# Antibody contacts on a helix and strand of an IraD/Gp25-like protein

This site asks a binder to cover exposed hydrophobic and aromatic side chains on a helix while accommodating nearby charges, a polar loop and the backbone of an adjacent strand. The target is an IraD/Gp25-like domain-containing protein from Gammaproteobacteria, and the binder is an antibody Fv. All structures and binding outcomes here are computed, not measured.

Target sequence: MMLRESGRKIGSEIQSIEQSIADILTTPLGSRLMRRDYGSILPNLIDQPMNDALRLIIFSAVYSSILRWETRITIQRIQFAEFKKGAIVLEFDASLSSTNQPLNLNVPLQMGAIV

Starting design: VH: EVQLVESGGGLVQPGGSLRLSCAASGFTLDGFIINWVRQAPGKGLEWVGEIIHLKVMETTHYAESVKGRFTISRDDSKNSLYLQMNSLKTEDTAVYYCARINPYPDDEDDEEYRKDPWGQGTTVTVSS VL: DIVMTQTPLSLSVTPGQPASISCKSSQSLLDFRGKTLLNWVLQKPGQSPQRLIYEASNRDSGVPDRFSGSGSGTDFTLKISRVEAEDVGVYYCMQVWNRATFGQGTKLEIK

Computed backbone of the complex, before any changes:
């Protein structure tokens, strides 16, 4: 049995994880036909004016959805590197669950319509 | 019983530094908004800053009057918060409180978690 | 920052008489859940502050029914129907929409 993953670069895996996190966080719950519990409530929250209570709710939504759906990493820290209307950037300190190799991830989210 | 206890106040010269502690008992700090609030002699309550922490996510905010000089941090092993105060000025003289302030008390089933506990306060005096 | 403006700043009341304190915020305190994030807090002499009213009108446990809060949006009122000696202290309106900023305080004294 040939292992196709043995030739992948670490950079390609990081890009895949970053894209997965972005997809999880920007997919409204219930929007997928076969996986209605996939995604997060973040799309429903982000258009609201930011306050302390909403920030805590966003923290909960971000943590729980990533923990549930992106299992290739163990997260040590998440920071909002940028938080303004239509643009959010998350910075992650994490490690690969399989190897414990440290990762630093940067995940830009487009929550508003440029479209 | 839910409690917050401040300590570390004292007399310090202008330009000096002081670190205040806020020890929590009866609850863990994670998932709450914890505030530092001060009260100058004969004056009203003034918000100083906050820490919002949940699991691996944290943010802090500060009043403009202390931004860049004060830093809030936490130590989970001691279930405590700290207010590091640098470049102190005479107008920083106050009683300093830490407080857990819950914007949605009705979300809590446990009566101890519905409360907004305040510490007893610790006095900081900044004078030459 | 949300500015809270309180009137009056001082109130001297004969026991048994009503008292009323007004509070205005520089922006609406209505949040995305439809809650009005305005608290009333009392600091009795020599004590730490304690919450009396949350969400503009809800009394905390153990708070006498002579205290009532009202208002929405940016205008709020705390009323005490019959002031008692134990009610002395400084009353603050406090917004908890974003940060925990306070009005100037209203000192209530018994005449």
């Amino acid at each position: 049995m040939m292992l196709r993953e043995s030739g992948r670069k670490i950079g390609s895996e990081i890009q895949s994880i970053e894209q997965s996190i972005a997809d999880i966080l920007t997919t409204p719950l219930g929007s997928r036909l076969m996986r209605r519990d996939y995604g997060s409530i973040l799309p429903n929250l982000i258009d609201q004016p930011m306050n302390d209570a909403l920030r805590l709710i966003i923290f909960s939504a971000v943590y729980s959805s990533i923990l549930r759906w992106e299992t290739r990493i163990t997260i040590q820290r998440i920071q909002f590197a940028e938080f303004k209307k239509g643009a959010i950037v998350l910075e992650f300190d994490a490690s690969l669950s399989s190897t414990n190799q440290p990762l630093n991830l940067n995940v830009p989210l487009q929550m508003g319509a440029i479209v | 019983e839910v409690q917050l206890v401040e300590s570390g106040g004292g007399l310090v010269q202008p330009g000096g530094s002081l670190r205040l502690s806020c020890a929590a008992s009866g609850f863990t700090l994670d998932g709450f908004i914890i505030n530092w609030v001060r009260q100058a002699p004969g004056k009203g309550l003034e918000w100083v800053g906050e820490i919002i922490h949940l699991k691996v996510m944290e943010t802090t905010h500060y009043a403009e009057s202390v931004k860049g000089r004060f830093t809030i941090s936490r130590d989970d092993s001691k279930n405590s918060l700290y207010l590091q105060m640098n470049s102190l000025k005479t107008e920083d003289t106050a009683v300093y409180y830490c407080a857990r302030i819950n914007p949605y008390p009705d979300d809590e089933d446990d009566e101890e978690y519905r409360k907004d506990p305040w510490g007893q306060g610790t006095t900081v005096t900044v004078s030459s | 920052d949300i500015v809270m403006t309180q009137t009056p700043l001082s109130l001297s009341v004969t026991p048994g008489q009503p008292a009323s304190i007004s509070c205005k915020s520089s922006q609406s305190l209505l949040d995305f859940r439809g809650k009005t994030l305005l608290n009333w807090v009392l600091q009795k002499p020599g004590q730490s502050p304690q919450r009396l009213i949350y969400e503009a009108s809800n009394r905390d446990s153990g708070v006498p029914d002579r205290f009532s809060g009202s208002g929405s949006g940016t205008d709020f009122t705390l009323k005490i129907s019959r002031v008692e000696a134990e009610d002395v202290g400084v009353y603050y309106c406090m917004q908890v929409w974003n940060r925990a900023t306070f009005g100037q305080g209203t000192k209530l004294e018994i005449k």

Numbering is sequential along each chain. Binder residues are marked HC (heavy chain) or LC (light chain), and unmarked residues belong to the target. Each step is compared with the reference, the best design so far.

## CDR-H2 and the interface periphery

Step 1 combines HC L54->H, HC K115->E and LC R33->V. HC L54 rests against F59 and S60, while the other two make no lasting contact. The set is a predicted loss for binding and is dropped. No reliable binding pose emerges, so contacts cannot explain the loss.

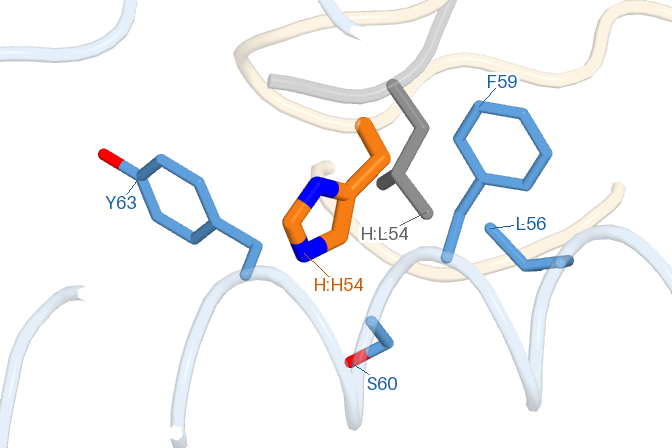
HC L54->H beside target L56, F59, S60 and Y63, with the old side chain gray, the new one orange and target residues blue. Dashes in these pictures mark polar contacts in a single prediction; the discussion ignores those that don't recur across predictions.

Step 2 pairs HC L54->H with HC H53->Y, where the old histidine grazes L56. The variant is modelled as an improved binder and becomes the reference. HC H54 keeps the leucine's contacts, and HC Y53 brushes both L56 and F59. The larger ring may cover the helix better, though neither mutation is isolated.

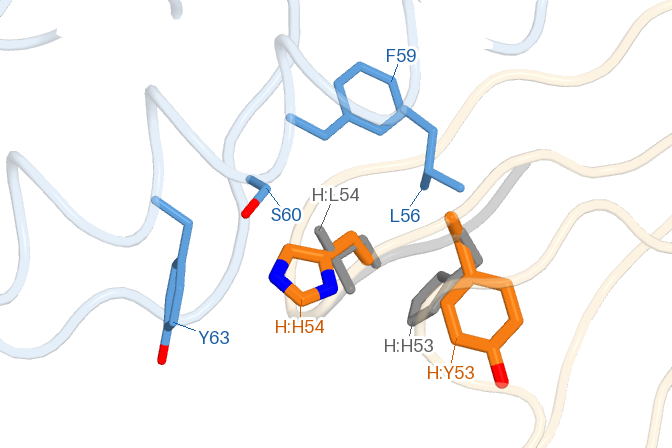
HC L54->H and HC H53->Y near target L56, F59, S60 and Y63.

Step 3 introduces HC E108->D, HC K115->E and LC L37->R. Only LC L37 reaches the target, lightly, at N51. The binder is now expected to bind far less readily, and the reference stands. Its placement is uncertain, but HC K115->E, a charge reversal shared with step 1, is a suspect.

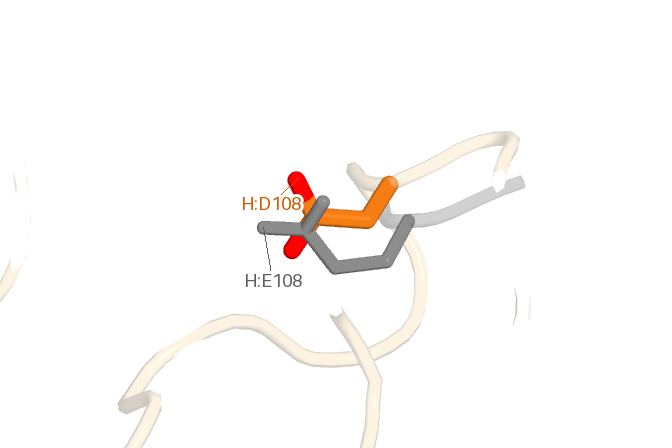
HC E108->D, with no target residue close enough to draw.

Step 4 makes HC Y53->P, HC K55->F and HC P103->K. HC K55 lies against Y63, HC Y53 skims L56 and F59, and HC P103 grazes A53. The prediction is a large loss for binding, and the set is discarded. No dependable pose results; adding one proline and removing another may reshape both loops.

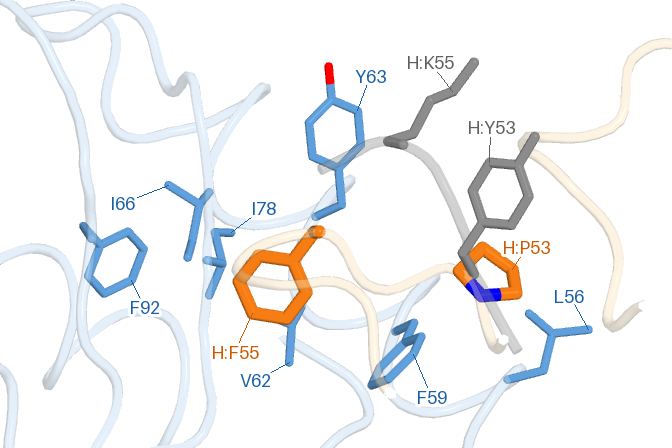
HC K55->F and HC Y53->P, overlaid on the reference pose near target L56, F59 and Y63.

## The helix face and strand edge

Step 5 applies HC I52->A, HC Y53->A and HC V56->K. HC I52 contacts D52 and L56, beside the lightly engaged HC Y53. HC V56 nestles among Y63 and I75 to I78, with a backbone hydrogen bond to I78. The variant is computed to be a severely compromised binder and is set aside. It has no settled pose, plausibly because the alanines remove packing and lysine brings charge into a largely hydrophobic niche.

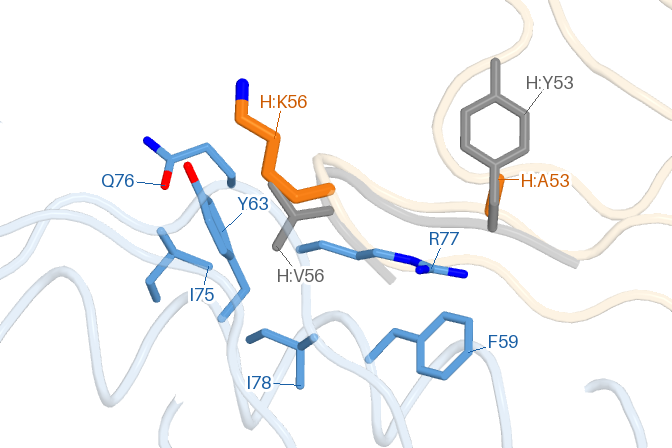
HC V56->K and HC Y53->A with target F59, Y63 and I75 to I78.

Step 6 combines HC I52->N and HC Y53->W, both beside L56, with LC W97->H. LC W97 covers P49 and N51 and forms a backbone hydrogen bond to N51. The Fv is predicted to bind far less readily, so the reference remains. The complex is poorly defined, and lost hydrophobic surface on both chains is one possible cause.

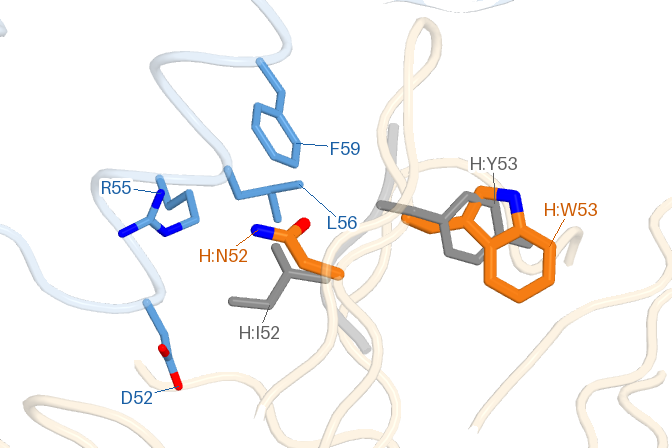
HC I52->N and HC Y53->W, overlaid on the reference pose near target D52, R55, L56 and F59.

Step 7 makes HC V56->G at the strand, HC E58->D where glutamate grazes F59, and LC W97->F at P49 and N51. This amounts to a large predicted loss and is not kept. HC G56 retains the I78 hydrogen bond but loses the valine's packing. HC D58 forms a salt bridge with R77, and LC F97 holds N51 and bonds to the D52 backbone. These polar contacts apparently cannot replace the lost packing.

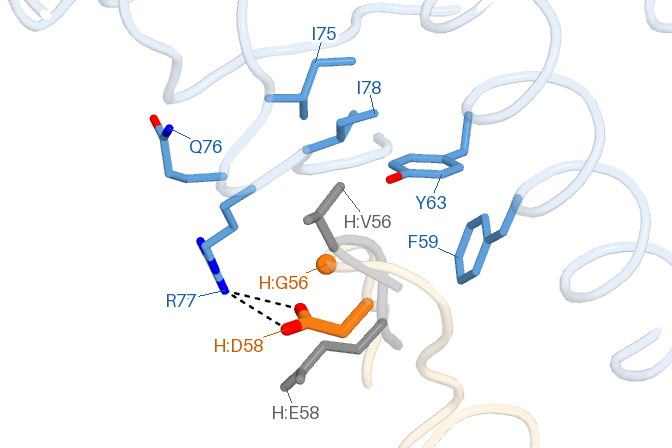
HC V56->G and HC E58->D with target F59, Y63 and I75 to I78.

## The target loop and adjoining helix

Step 8 joins LC W97->F to HC F32->H and HC K55->L. HC F32 brushes L56, and HC K55 leans on Y63. The variant is modelled as roughly equivalent to the reference, which stays. HC L55 still meets Y63, HC H32 has no steady contact, and LC F97 engages N51 and D52 without P49. Elsewhere, gains such as a salt bridge from HC E58 to R77 accompany losses such as the bond from LC N98 to D52. The apparent tolerance of LC F97 points to the HC mutations as the problem in step 7.

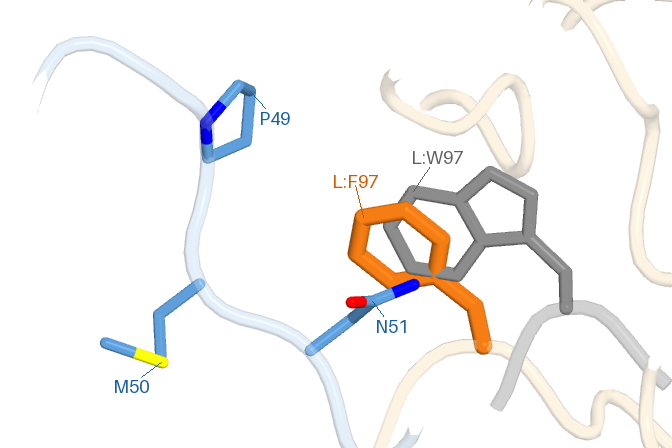
LC W97->F beside target P49, M50 and N51.

Step 9 introduces HC I33->N, HC E50->Y and HC T59->L. HC I33 contacts D52, HC E50 holds a like charge near it, and HC T59 touches F59. The binder is expected to engage far less readily, and the set is dropped. No trustworthy pose emerges; any relief of charge repulsion may be outweighed by disturbed packing.

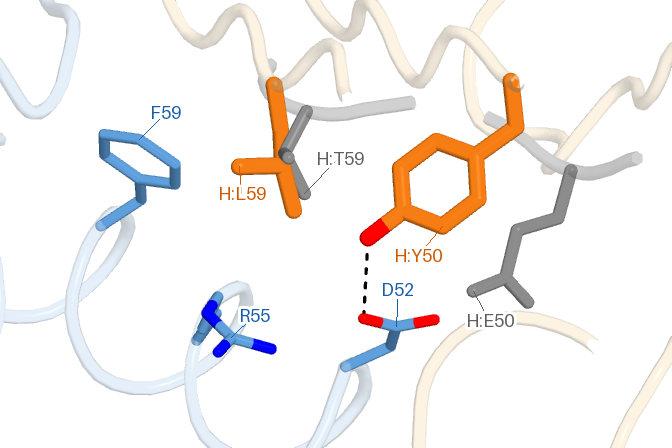
HC T59->L and HC E50->Y near target D52, R55 and F59.

Step 10 applies HC G31->L, HC M57->V and LC N98->T. HC G31 skims L56, and HC M57 reaches F59, V62, Y63 and I78. LC N98 contacts N51 and bonds to the D52 backbone. The computed result is a large loss for binding, leaving the reference unchanged. The pose is unresolved, but short, branched valine may lack methionine's reach.

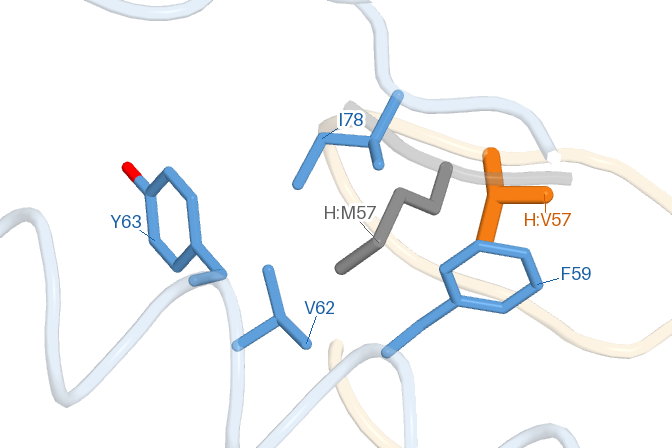
HC M57->V among target F59, V62, Y63 and I78.

Step 11 combines HC V56->W at the strand with LC F32->R and LC R99->Y. LC F32 covers Q48, L54 and I57, and LC R99 makes a backbone hydrogen bond to D52. The variant is predicted to be a much poorer binder and is discarded. It cannot be placed reliably; tryptophan may overfill the valine's niche, and arginine may suit the hydrophobic patch poorly.

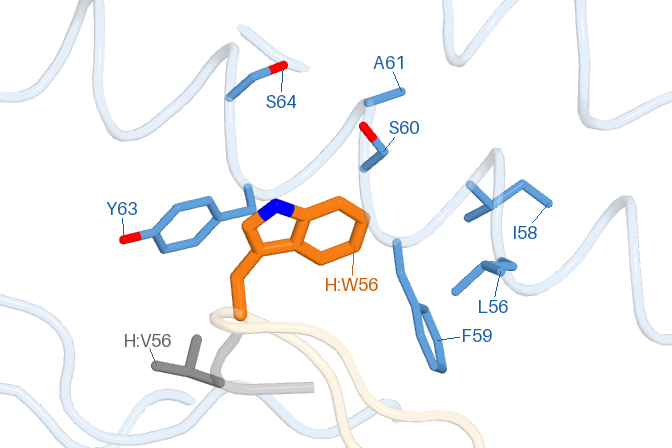
HC V56->W, overlaid on the reference pose near target L56, F59, S60 and Y63.

Step 12 makes HC I52->L, at D52 and L56, and HC H54->F, at F59 and S60. The Fv is expected to bind less readily and is not retained. HC L52 adds R55 and HC F54 adds Y63, while HC M57 loses Y63. The new ring may compete with methionine, although the contacts do not clearly explain the decline.

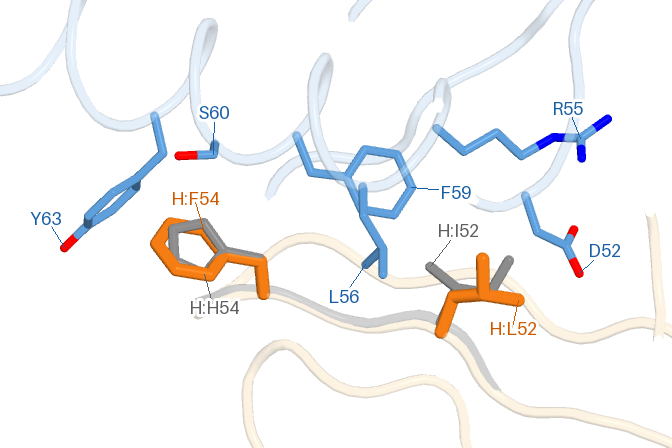
HC I52->L and HC H54->F along target D52, R55, L56, F59, S60 and Y63.

## CDR-H3 and CDR-L1

Step 13 combines HC I101->V, HC E108->D and LC L37->R. The only prior contact is the light touch of LC L37 on N51. The set is a large predicted gain for binding and becomes the reference. None of the new residues contacts the target steadily. Elsewhere, HC E58 forms a salt bridge with R77 as HC V56 releases it, HC P103 meets L56, and HC H54 trades S60 for Y63. An indirect effect on loop positioning seems likely. Step 3 shares two of these mutations, so the contrast lies in adding HC I101->V, keeping HC K115, or both.

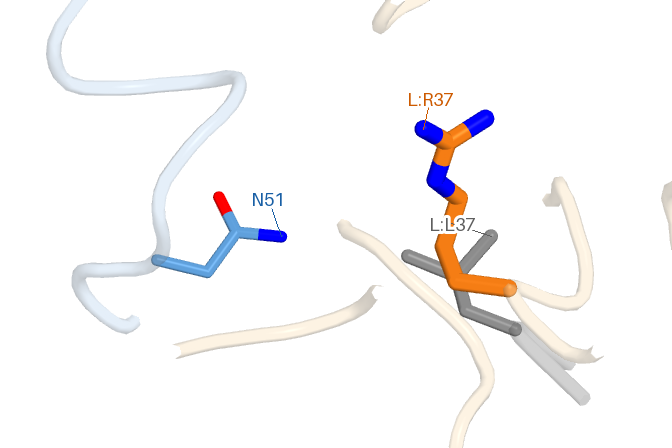
LC L37->R near target N51.

Step 14 pairs LC D31->F with LC F32->V. The aspartate grazes N51, and the old phenylalanine spans Q48, L54 and I57. The variant is modelled as a severely compromised binder, and the reference holds. LC F31 takes up N51, A53, L54 and I57, while LC V32 keeps only Q48. HC I52 and HC H54 both lose F59, suggesting that moving the ring shifts the heavy chain's fit.

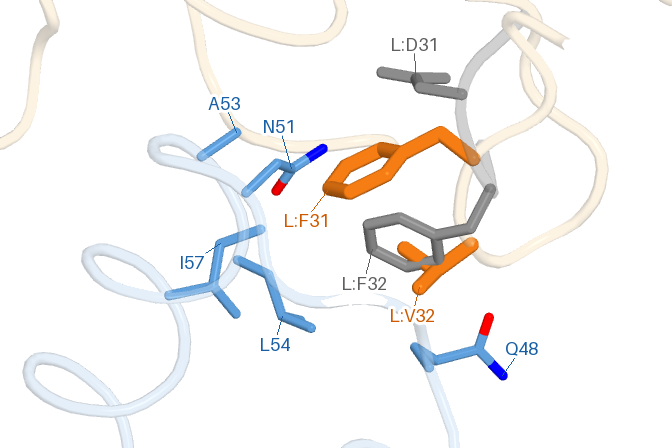
LC F32->V and LC D31->F with target Q48, N51, A53, L54 and I57.

## The whole interface

The best design comes from step 13 and carries HC H53->Y, HC L54->H, HC I101->V, HC E108->D and LC L37->R. It is predicted to bind far better than the start, with moderate confidence in the modelled interface.

Final design: VH: EVQLVESGGGLVQPGGSLRLSCAASGFTLDGFIINWVRQAPGKGLEWVGEIIYHKVMETTHYAESVKGRFTISRDDSKNSLYLQMNSLKTEDTAVYYCARVNPYPDDDDDEEYRKDPWGQGTTVTVSS VL: DIVMTQTPLSLSVTPGQPASISCKSSQSLLDFRGKTRLNWVLQKPGQSPQRLIYEASNRDSGVPDRFSGSGSGTDFTLKISRVEAEDVGVYYCMQVWNRATFGQGTKLEIK

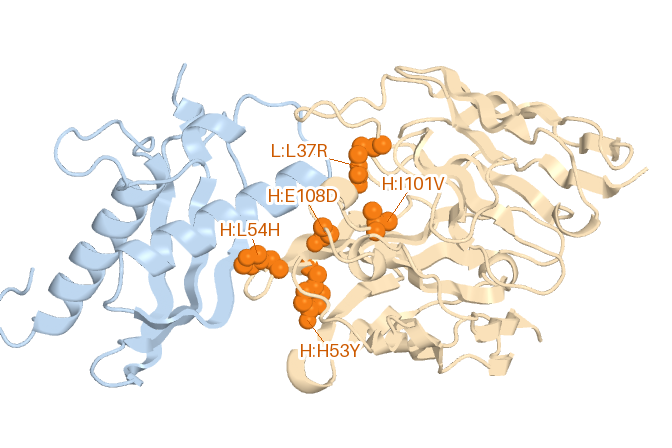
The final complex, with the target pale blue, the binder pale orange and side chains that differ from the start as orange spheres.

The predictions favor a compact hydrophobic residue at HC 56, bonded through its backbone to I78, and a long, flexible one at HC 57 between helix and strand. HC I52 and HC H54 cover the helix around F59, HC I33 meets D52, and acidic HC E58 pairs with R77. On the light chain, they favor an aromatic ring at LC 32 over L54 and I57, another at LC 97 beside N51, and hydrogen bonds from LC 97 to LC 99 onto N51 and D52.

Because the mutations come in groups, the cautions are inferences. The predictions disfavor removing, enlarging or charging the HC 56 side chain, shortening HC 57, replacing HC I52, relocating the LC 32 ring and reversing the charge at HC 115. They favor preserving the central contacts while varying the residues that support the loops.